# Design review: an antibody Fv against a lipocalin-like domain-containing protein

The target was a lipocalin-like domain-containing protein from Bacteroidia.

Target sequence: MDLTGKWRYIENYGYGVAEGELYLKQKGQMLAGRIVFTDKVEGESSYMIQEFLKGELEGRKVRLEAVEFDIIHSEFPITYQLDHWFGLLVDDNTIKGVSKDGQGVEGYFEFEKVATSLPMEI

Starting Fv, numbered sequentially along each chain: VH: QVQLVQSGAEVKKPGASVKVSCKASGYTFTDYGINWVRQAPRQGLEWMGMINPNTGKARYAQKFKDRVTMTRDTSTSTVYMELSSLRSEDTAVYYCARSFSNDWDDNRDYWGQGTLVTVSS VL: DIVMTQTPLSLSVTPGQPASISCRSSESDNDEVLLFWKYWYLHKPGQPPQLLIYLLSERVSGVPDRFSGSGSGTDFTLKISRVEAEDVGVYYCMQTLKNIRTFGGGTKVEIK

A model of the two together, with the target as the first chain:
Amino acid sequence: MDLTGKWRYIENYGYGVAEGELYLKQKGQMLAGRIVFTDKVEGESSYMIQEFLKGELEGRKVRLEAVEFDIIHSEFPITYQLDHWFGLLVDDNTIKGVSKDGQGVEGYFEFEKVATSLPMEI
Amino acid sequence: QVQLVQSGAEVKKPGASVKVSCKASGYTFTDYGINWVRQAPRQGLEWMGMINPNTGKARYAQKFKDRVTMTRDTSTSTVYMELSSLRSEDTAVYYCARSFSNDWDDNRDYWGQGTLVTVSS
Amino acid sequence: DIVMTQTPLSLSVTPGQPASISCRSSESDNDEVLLFWKYWYLHKPGQPPQLLIYLLSERVSGVPDRFSGSGSGTDFTLKISRVEAEDVGVYYCMQTLKNIRTFGGGTKVEIK
């Protein structure tokens, strides 16, 4: 199983929705990558964030942790906390799982593989 | 080190209100949610709700939503839980707790010491 | 509202013997990922509760490997392979759904 590729990202955490793209590179059990997404909180302007990721694959379990972030676009000053994703490979092209931030806010996400190749600079 | 220190024990009459405080230290207060959990004598743990200290928004268990208010003061790094219209069955130890860490290496909860609230006529 | 049914209500265990505690959620959703929001807590006398297991089966740092969590569907289980004196207390399962947390009724574990 090779998770290297470009993945579509969607997450619902009740009062908000995130959507974007995940770029993963796999070496052995180790994962590295980045995720770029727009976050739309109910009743607020949306904002766009990039996070740099490390993680691991163990059997069907996928763990991703953000190690750094950049706010790409926001109309207001925001404080953003690094995200964690805990997923299961439900098939070769689909990861479903849960996320949690430091506030204890839990979300449900999907990654759907859309390409197996990446830009050279990942 | 992460520490949650709660206000002292209280004795109240039925129909009164109680406000328990929970002062946080050793971390960035607004980064982590705070839960309130209680335990009545010879009973189990009961989640009452949680507050986001960054926004001040709270979520409450259905059982308590009409009687509980959770607030925070970012200048003192303190959260508060106020329970109104007290009844004898509200006699319990009330705990504040920070959600477990997002760190891969440190994922434990941090709990206050508990505050005994006694409601007696 | 979600009901968490925890069994047994109490266990009396000879030191070194295994123990098993079960929890059933009243939720009807069959999505496998909901198992990630399953937790186990230990409440020892004179101490605040402490988290032992998160994400169904992950041990909190410092929790001995004799503790293990597992589950499927709406059922999940805490096992202690060899109970020790320090393991006495009341164990609670907990789950979250849509950011609402629900504890089970508790299982008192004693040494006989």

All structures and effects on binding were computed, not measured, with each verdict resting on how a predicted interface was rated.

## 1. Heavy G33D

With heavy G33D in CDR-H1, predicted association with the target was disfavored relative to the starting design, which served as the baseline. The substitution put a charged side chain where there had been none. Neither design could be placed reliably on the target, so contacts could not explain the loss. Glycine was retained.

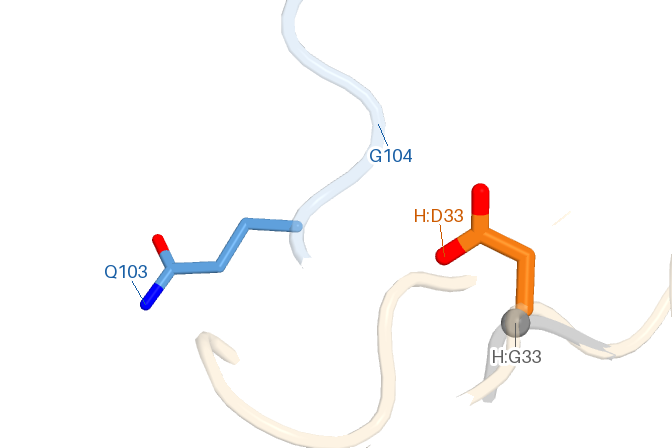
Heavy G33D, with the old binder laid onto the new pose, the old residue in gray, the new in orange, and target Gln103 and Gly104 in blue. Each close-up shows one of several predicted models, with close polar atoms joined by dashes; the discussion ignores those that don't recur across predictions.

## 2. Light N99L

Relative to the baseline, light N99L in CDR-L3 was predicted to bind worse. Leucine is close to asparagine in size but lacks its hydrogen-bonding amide. The binding mode remained uncertain, so no particular interaction could be blamed, and the substitution was dropped.

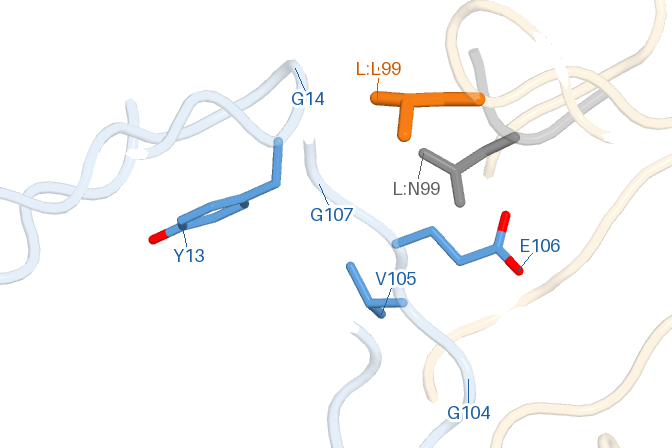
Light N99L with target Tyr13, Gly14 and Gly104 through Gly107.

## 3. Heavy N52W

As far as modelled binding went, heavy N52W in CDR-H2 was roughly neutral. Exchanging a small amide for a large aromatic ring left the Fv without a well-defined position on the target. The baseline kept its asparagine.

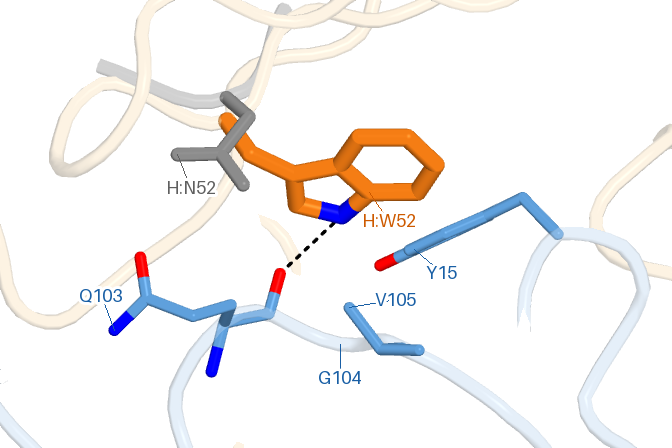
Heavy N52W with target Tyr15, Gln103, Gly104 and Val105.

## 4. Light S57E

After light S57E in CDR-L2, the computed affinity was lower. A short hydroxyl side chain had become a longer, negatively charged one, but neither complex was modelled with enough certainty to show why that hurt. Serine stayed.

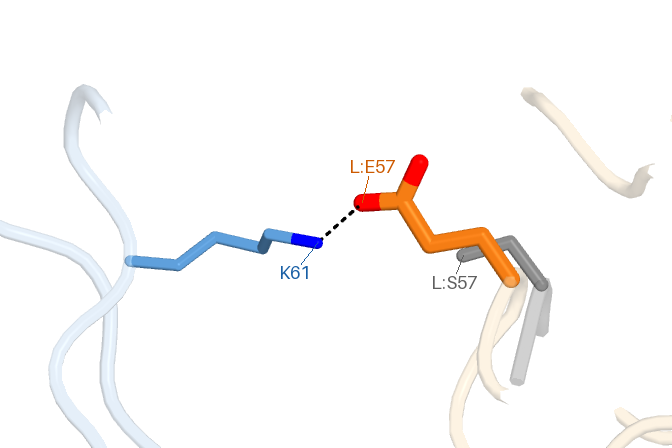
Light S57E with target Lys61.

## 5. Light T96A

With light T96A in CDR-L3, the complex was expected to be about as stable as before. Removing the hydroxyl carried no evident cost, although with the interface unresolved this said little about the threonine's role. The substitution was not adopted.

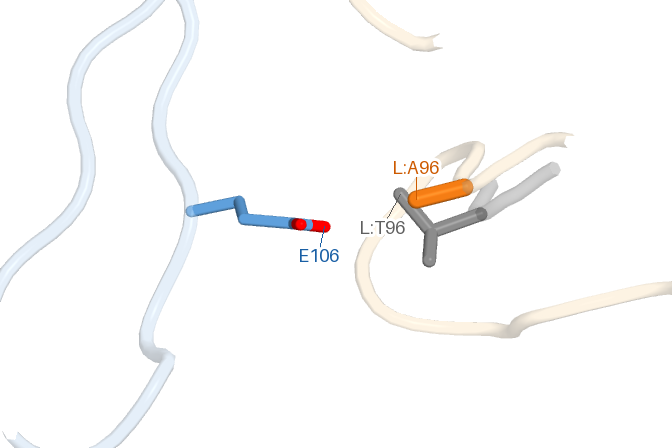
Light T96A with target Glu106.

## 6. Light N99S

Carrying light N99S, the binder was predicted to attach less firmly, again without a trustworthy placement. Small, polar serine and hydrophobic leucine had both fallen short, suggesting a preference for asparagine's particular shape or amide group. The baseline was unchanged.

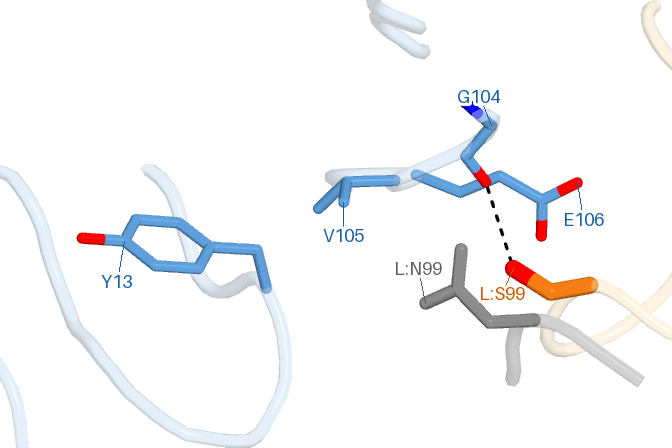
Light N99S with target Tyr13, Gly104, Val105 and Glu106.

## 7. Heavy N102W

For the mutant carrying heavy N102W in CDR-H3, predicted association was strongly favored over the baseline. The asparagine had no contacts that could be assigned reliably, whereas the tryptophan lay against target His84, Val98, Ser99 and Lys100 in a well-defined complex. Its broad indole ring probably anchored the loop by covering this patch of strand surface. The mutant became the baseline.

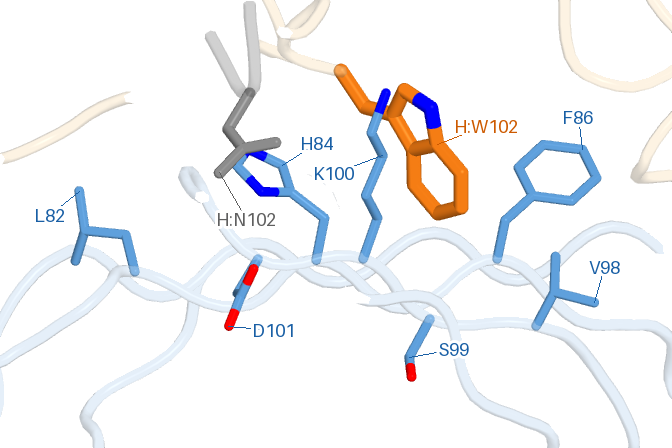
Heavy N102W with target residues including His84, Phe86, Val98, Ser99 and Lys100.

## 8. Heavy W102Q

Against the new baseline, heavy W102Q was predicted to bind worse. Glutamine touched target Phe86 but gave up the patch that tryptophan had covered. Other contacts shifted too: light Val33 reached target Val98, while light Tyr39 lost its hydrogen bond to target Glu106. Like asparagine, this polar amide seemed a poor stand-in for a large ring, and tryptophan was kept.

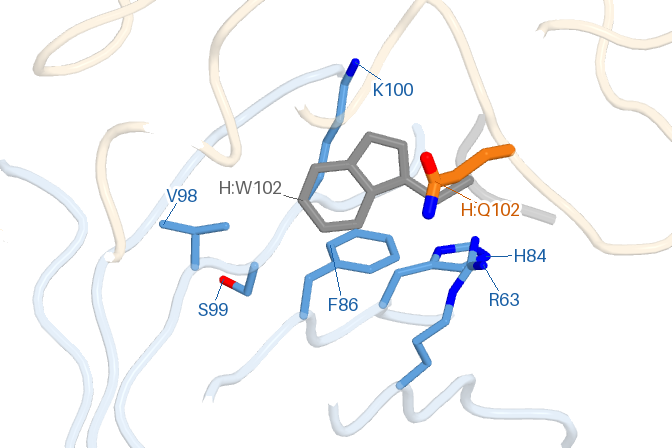
Heavy W102Q with target Arg63, His84, Phe86 and Val98 through Lys100.

## 9. Heavy S99Y

For modelled binding, heavy S99Y in CDR-H3 was severely detrimental. Serine had only grazed target Gly102, Gln103 and Gly104, yet with tyrosine the Fv no longer had a credible binding mode. A rigid, bulky ring may not have fitted beside this turn of the target. The substitution was discarded.

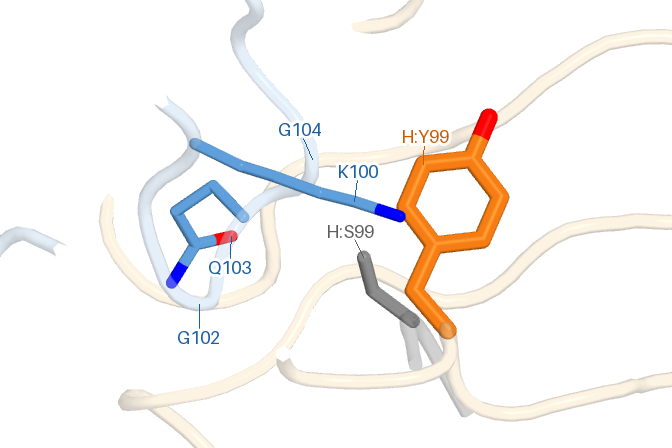
Heavy S99Y with target Lys100, Gly102, Gln103 and Gly104.

## 10. Heavy W104M

After heavy W104M in CDR-H3, the predicted affinity was higher. Methionine preserved the contacts with target Lys54, Gly55 and Glu56 and the backbone hydrogen bond to target Glu65. It let go of target Met30 and settled against target Arg63 and Glu65, perhaps because a flexible chain fitted among these long side chains better than a rigid ring.

Elsewhere, light Trp37 gained a hydrogen bond to target Tyr108, while light Val33 lost contact with that residue. The salt bridge from heavy Lys57 to target Glu44 and the hydrogen bond from light Tyr39 to target Glu106 also disappeared, so the effect may not have been purely local. The substitution was carried forward.

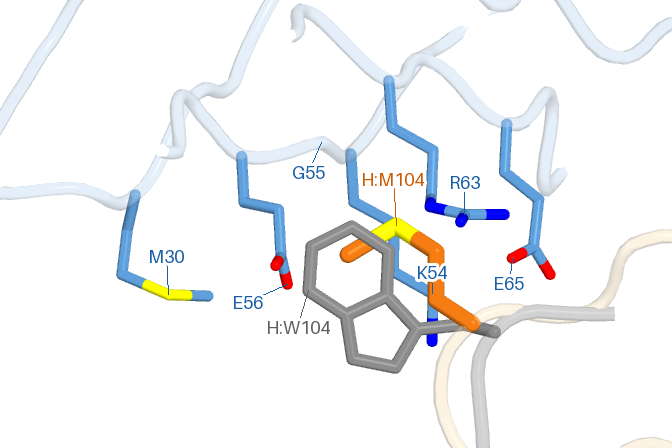
Heavy W104M with target Met30, Lys54, Gly55, Glu56, Arg63 and Glu65.

## 11. Heavy Y32F

With heavy Y32F in CDR-H1, the modelled complex was about as stable as the baseline. Both rings rested against target Gly102, which suggested that the tyrosine hydroxyl contributed little. Tyrosine remained in place.

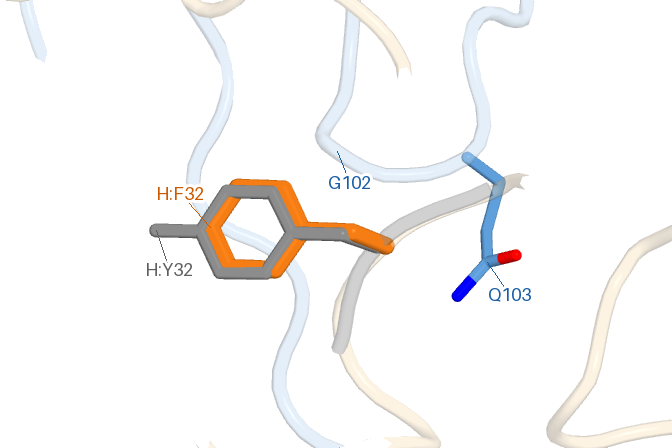
Heavy Y32F with target Gly102 and Gln103.

## 12. Heavy S99E

Carrying heavy S99E, the binder was expected to attach more firmly. Where serine had made only glancing contact, glutamate formed a salt bridge with target Lys100 and leaned on target Gly104. Light Asn99 gained a backbone hydrogen bond to target Glu106, and light Arg101 no longer sat close to the like charge of target Lys100. Charge pairing by a flexible side chain plausibly explained why glutamate helped where tyrosine had not. This mutant became the baseline.

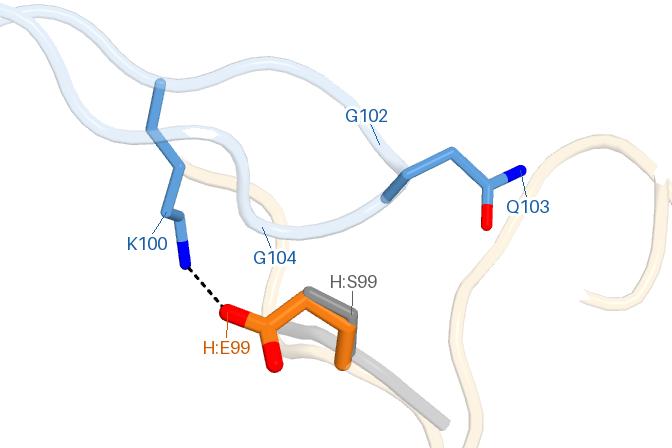
Heavy S99E with target Lys100, Gly102, Gln103 and Gly104.

## 13. Light F36I

With light F36I in CDR-L1, computed association was strongly disfavored relative to the baseline. Isoleucine still met target Phe86, Leu88 and Val98, and new contacts even appeared elsewhere, including a hydrogen bond from heavy Arg59 to the backbone of target Gly104. The contacts therefore did not explain the drop. A flat aromatic ring may simply have covered this hydrophobic patch better than a branched chain. Phenylalanine was retained.

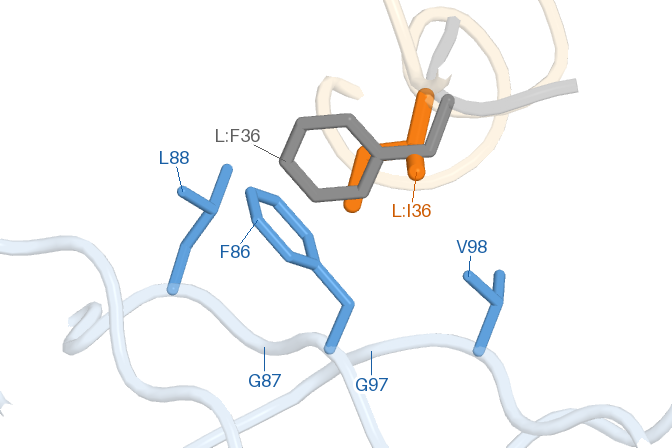
Light F36I with target Phe86, Gly87, Leu88, Gly97 and Val98.

## 14. Heavy G33F

Relative to the baseline, heavy G33F was predicted to bind far worse. Glycine's backbone had hydrogen-bonded to target Gln103 and to the backbone of target Gly102. With phenylalanine, the backbone pairing moved to target Gln103, and the ring pressed against target Gln103, Gly104 and Val105. Heavy Asp31 rearranged its hydrogen bonds, heavy Asn52 lost contact with target Gln103, and heavy Glu99 left target Gly104.

Together with the aspartate result, this suggested that a side chain here disturbed the close approach of CDR-H1 to the target turn. Glycine stayed.

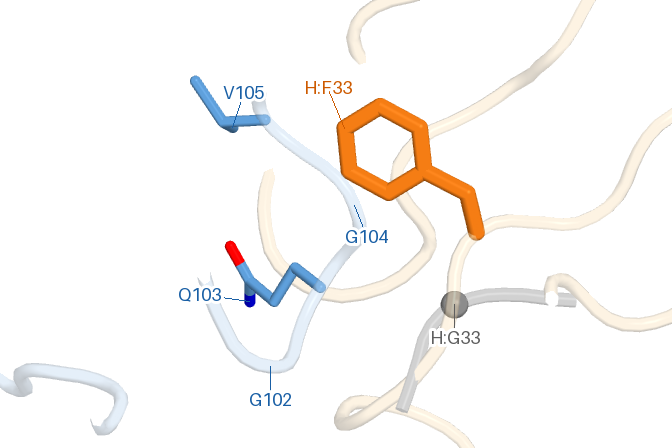
Heavy G33F with target Gly102, Gln103, Gly104 and Val105.

## 15. Light L34Y

In terms of predicted binding, light L34Y in CDR-L1 was essentially neutral. Leucine and tyrosine both lay against target Tyr108, and the larger ring found no additional partner. The baseline kept leucine.

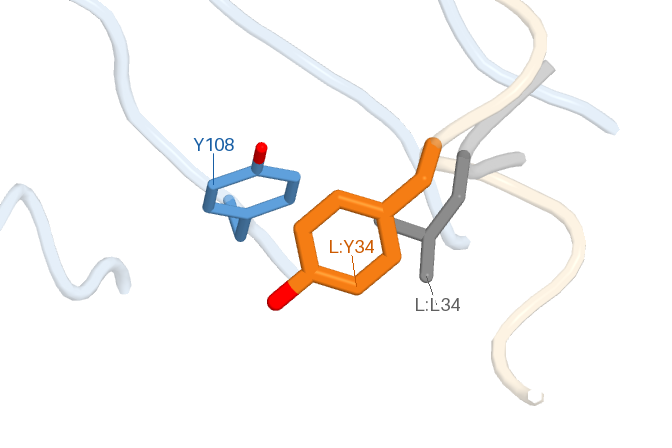
Light L34Y with target Tyr108.

## 16. Heavy M50L

After heavy M50L in CDR-H2, the computed affinity was about the same. Either side chain only brushed target Gln103 and Gly104. Heavy Arg59 gained a hydrogen bond to the backbone of target Gly104 without evident benefit, and the substitution was not taken forward.

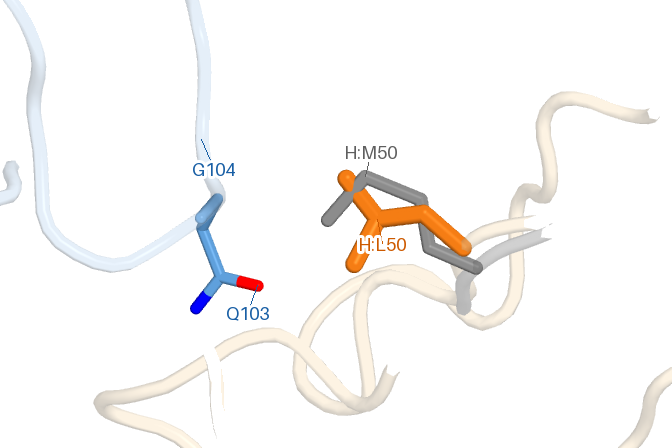
Heavy M50L with target Gln103 and Gly104.

## 17. Heavy W102F

Once the binder acquired heavy W102F, the complex was predicted to be far less stable. Phenylalanine held on to target His84 and Lys100 but lost target Phe86, Val98 and Ser99. Light Trp37 gained contact with target Lys100, but light Arg101 again approached that positive charge, and light Asn99 lost its backbone hydrogen bond to target Glu106. Aromatic character alone appeared insufficient without the reach of the indole, so tryptophan was kept.

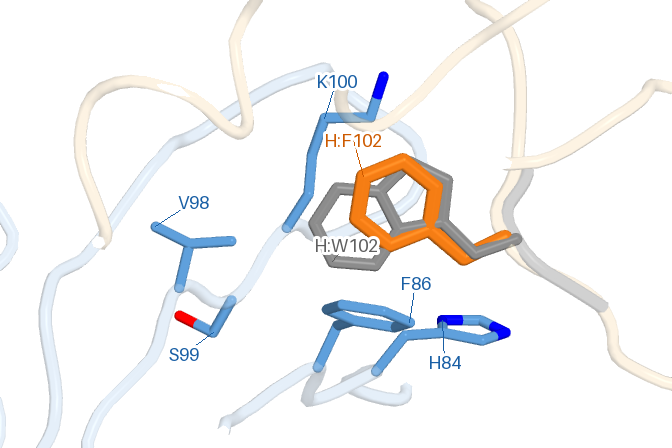
Heavy W102F with target His84, Phe86, Val98, Ser99 and Lys100.

## The best design and what the predictions favored

The best design was the mutant from section 12, combining heavy S99E, N102W and W104M. It had a confidently modelled interface and was predicted to bind far better than the start.

Final sequence: VH: QVQLVQSGAEVKKPGASVKVSCKASGYTFTDYGINWVRQAPRQGLEWMGMINPNTGKARYAQKFKDRVTMTRDTSTSTVYMELSSLRSEDTAVYYCAREFSWDMDDNRDYWGQGTLVTVSS VL: DIVMTQTPLSLSVTPGQPASISCRSSESDNDEVLLFWKYWYLHKPGQPPQLLIYLLSERVSGVPDRFSGSGSGTDFTLKISRVEAEDVGVYYCMQTLKNIRTFGGGTKVEIK

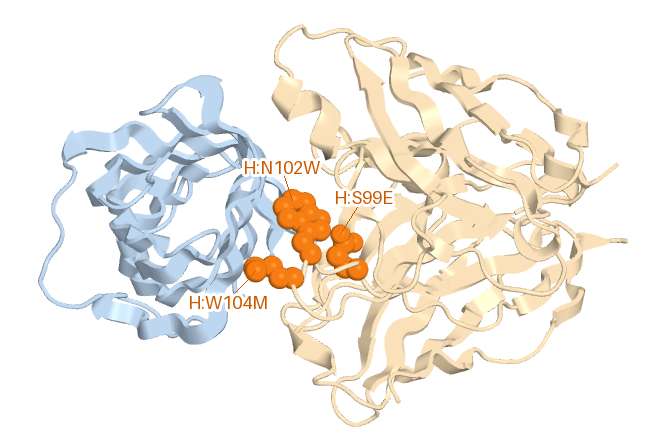
The whole final complex, with the target in pale blue, the binder in pale orange and the side chains that differ from the start as orange spheres.

Above all, the predictions favored aromatic cover for the target's strand surface around His84, Phe86, Leu88 and Val98. Heavy Trp102 and light Phe36 shared that job. Beside them, the preferred residues were a flexible, hydrophobic methionine at heavy 104, lying among target Lys54, Glu56, Arg63 and Glu65, and an acidic glutamate at heavy 99, paired with target Lys100. At heavy 33, glycine was favored, with its backbone bonded to the target turn at Gly102 and Gln103.

Polar light-chain residues bordered this core. Light Ser57 hydrogen-bonded to target Lys61 and light Asn99 to target Glu106, and both were preferred to their replacements, though only tested before the interface was well defined. Salt bridges joined light Glu58 to target Lys61 and Arg63, light Arg101 to target Glu106, and heavy Asp105 to target Lys54, but those positions were never varied. Heavy 32, heavy 50 and light 34 tolerated the substitutions tried without gaining from them.

The predictions argued against smaller side chains at heavy 102, even an aromatic one, and against isoleucine at light 36, a bulky ring at heavy 99 or an added side chain at heavy 33. Extra contacts alone did not reliably improve predicted binding, which appeared to depend more on matching shape and charge to each patch of the target.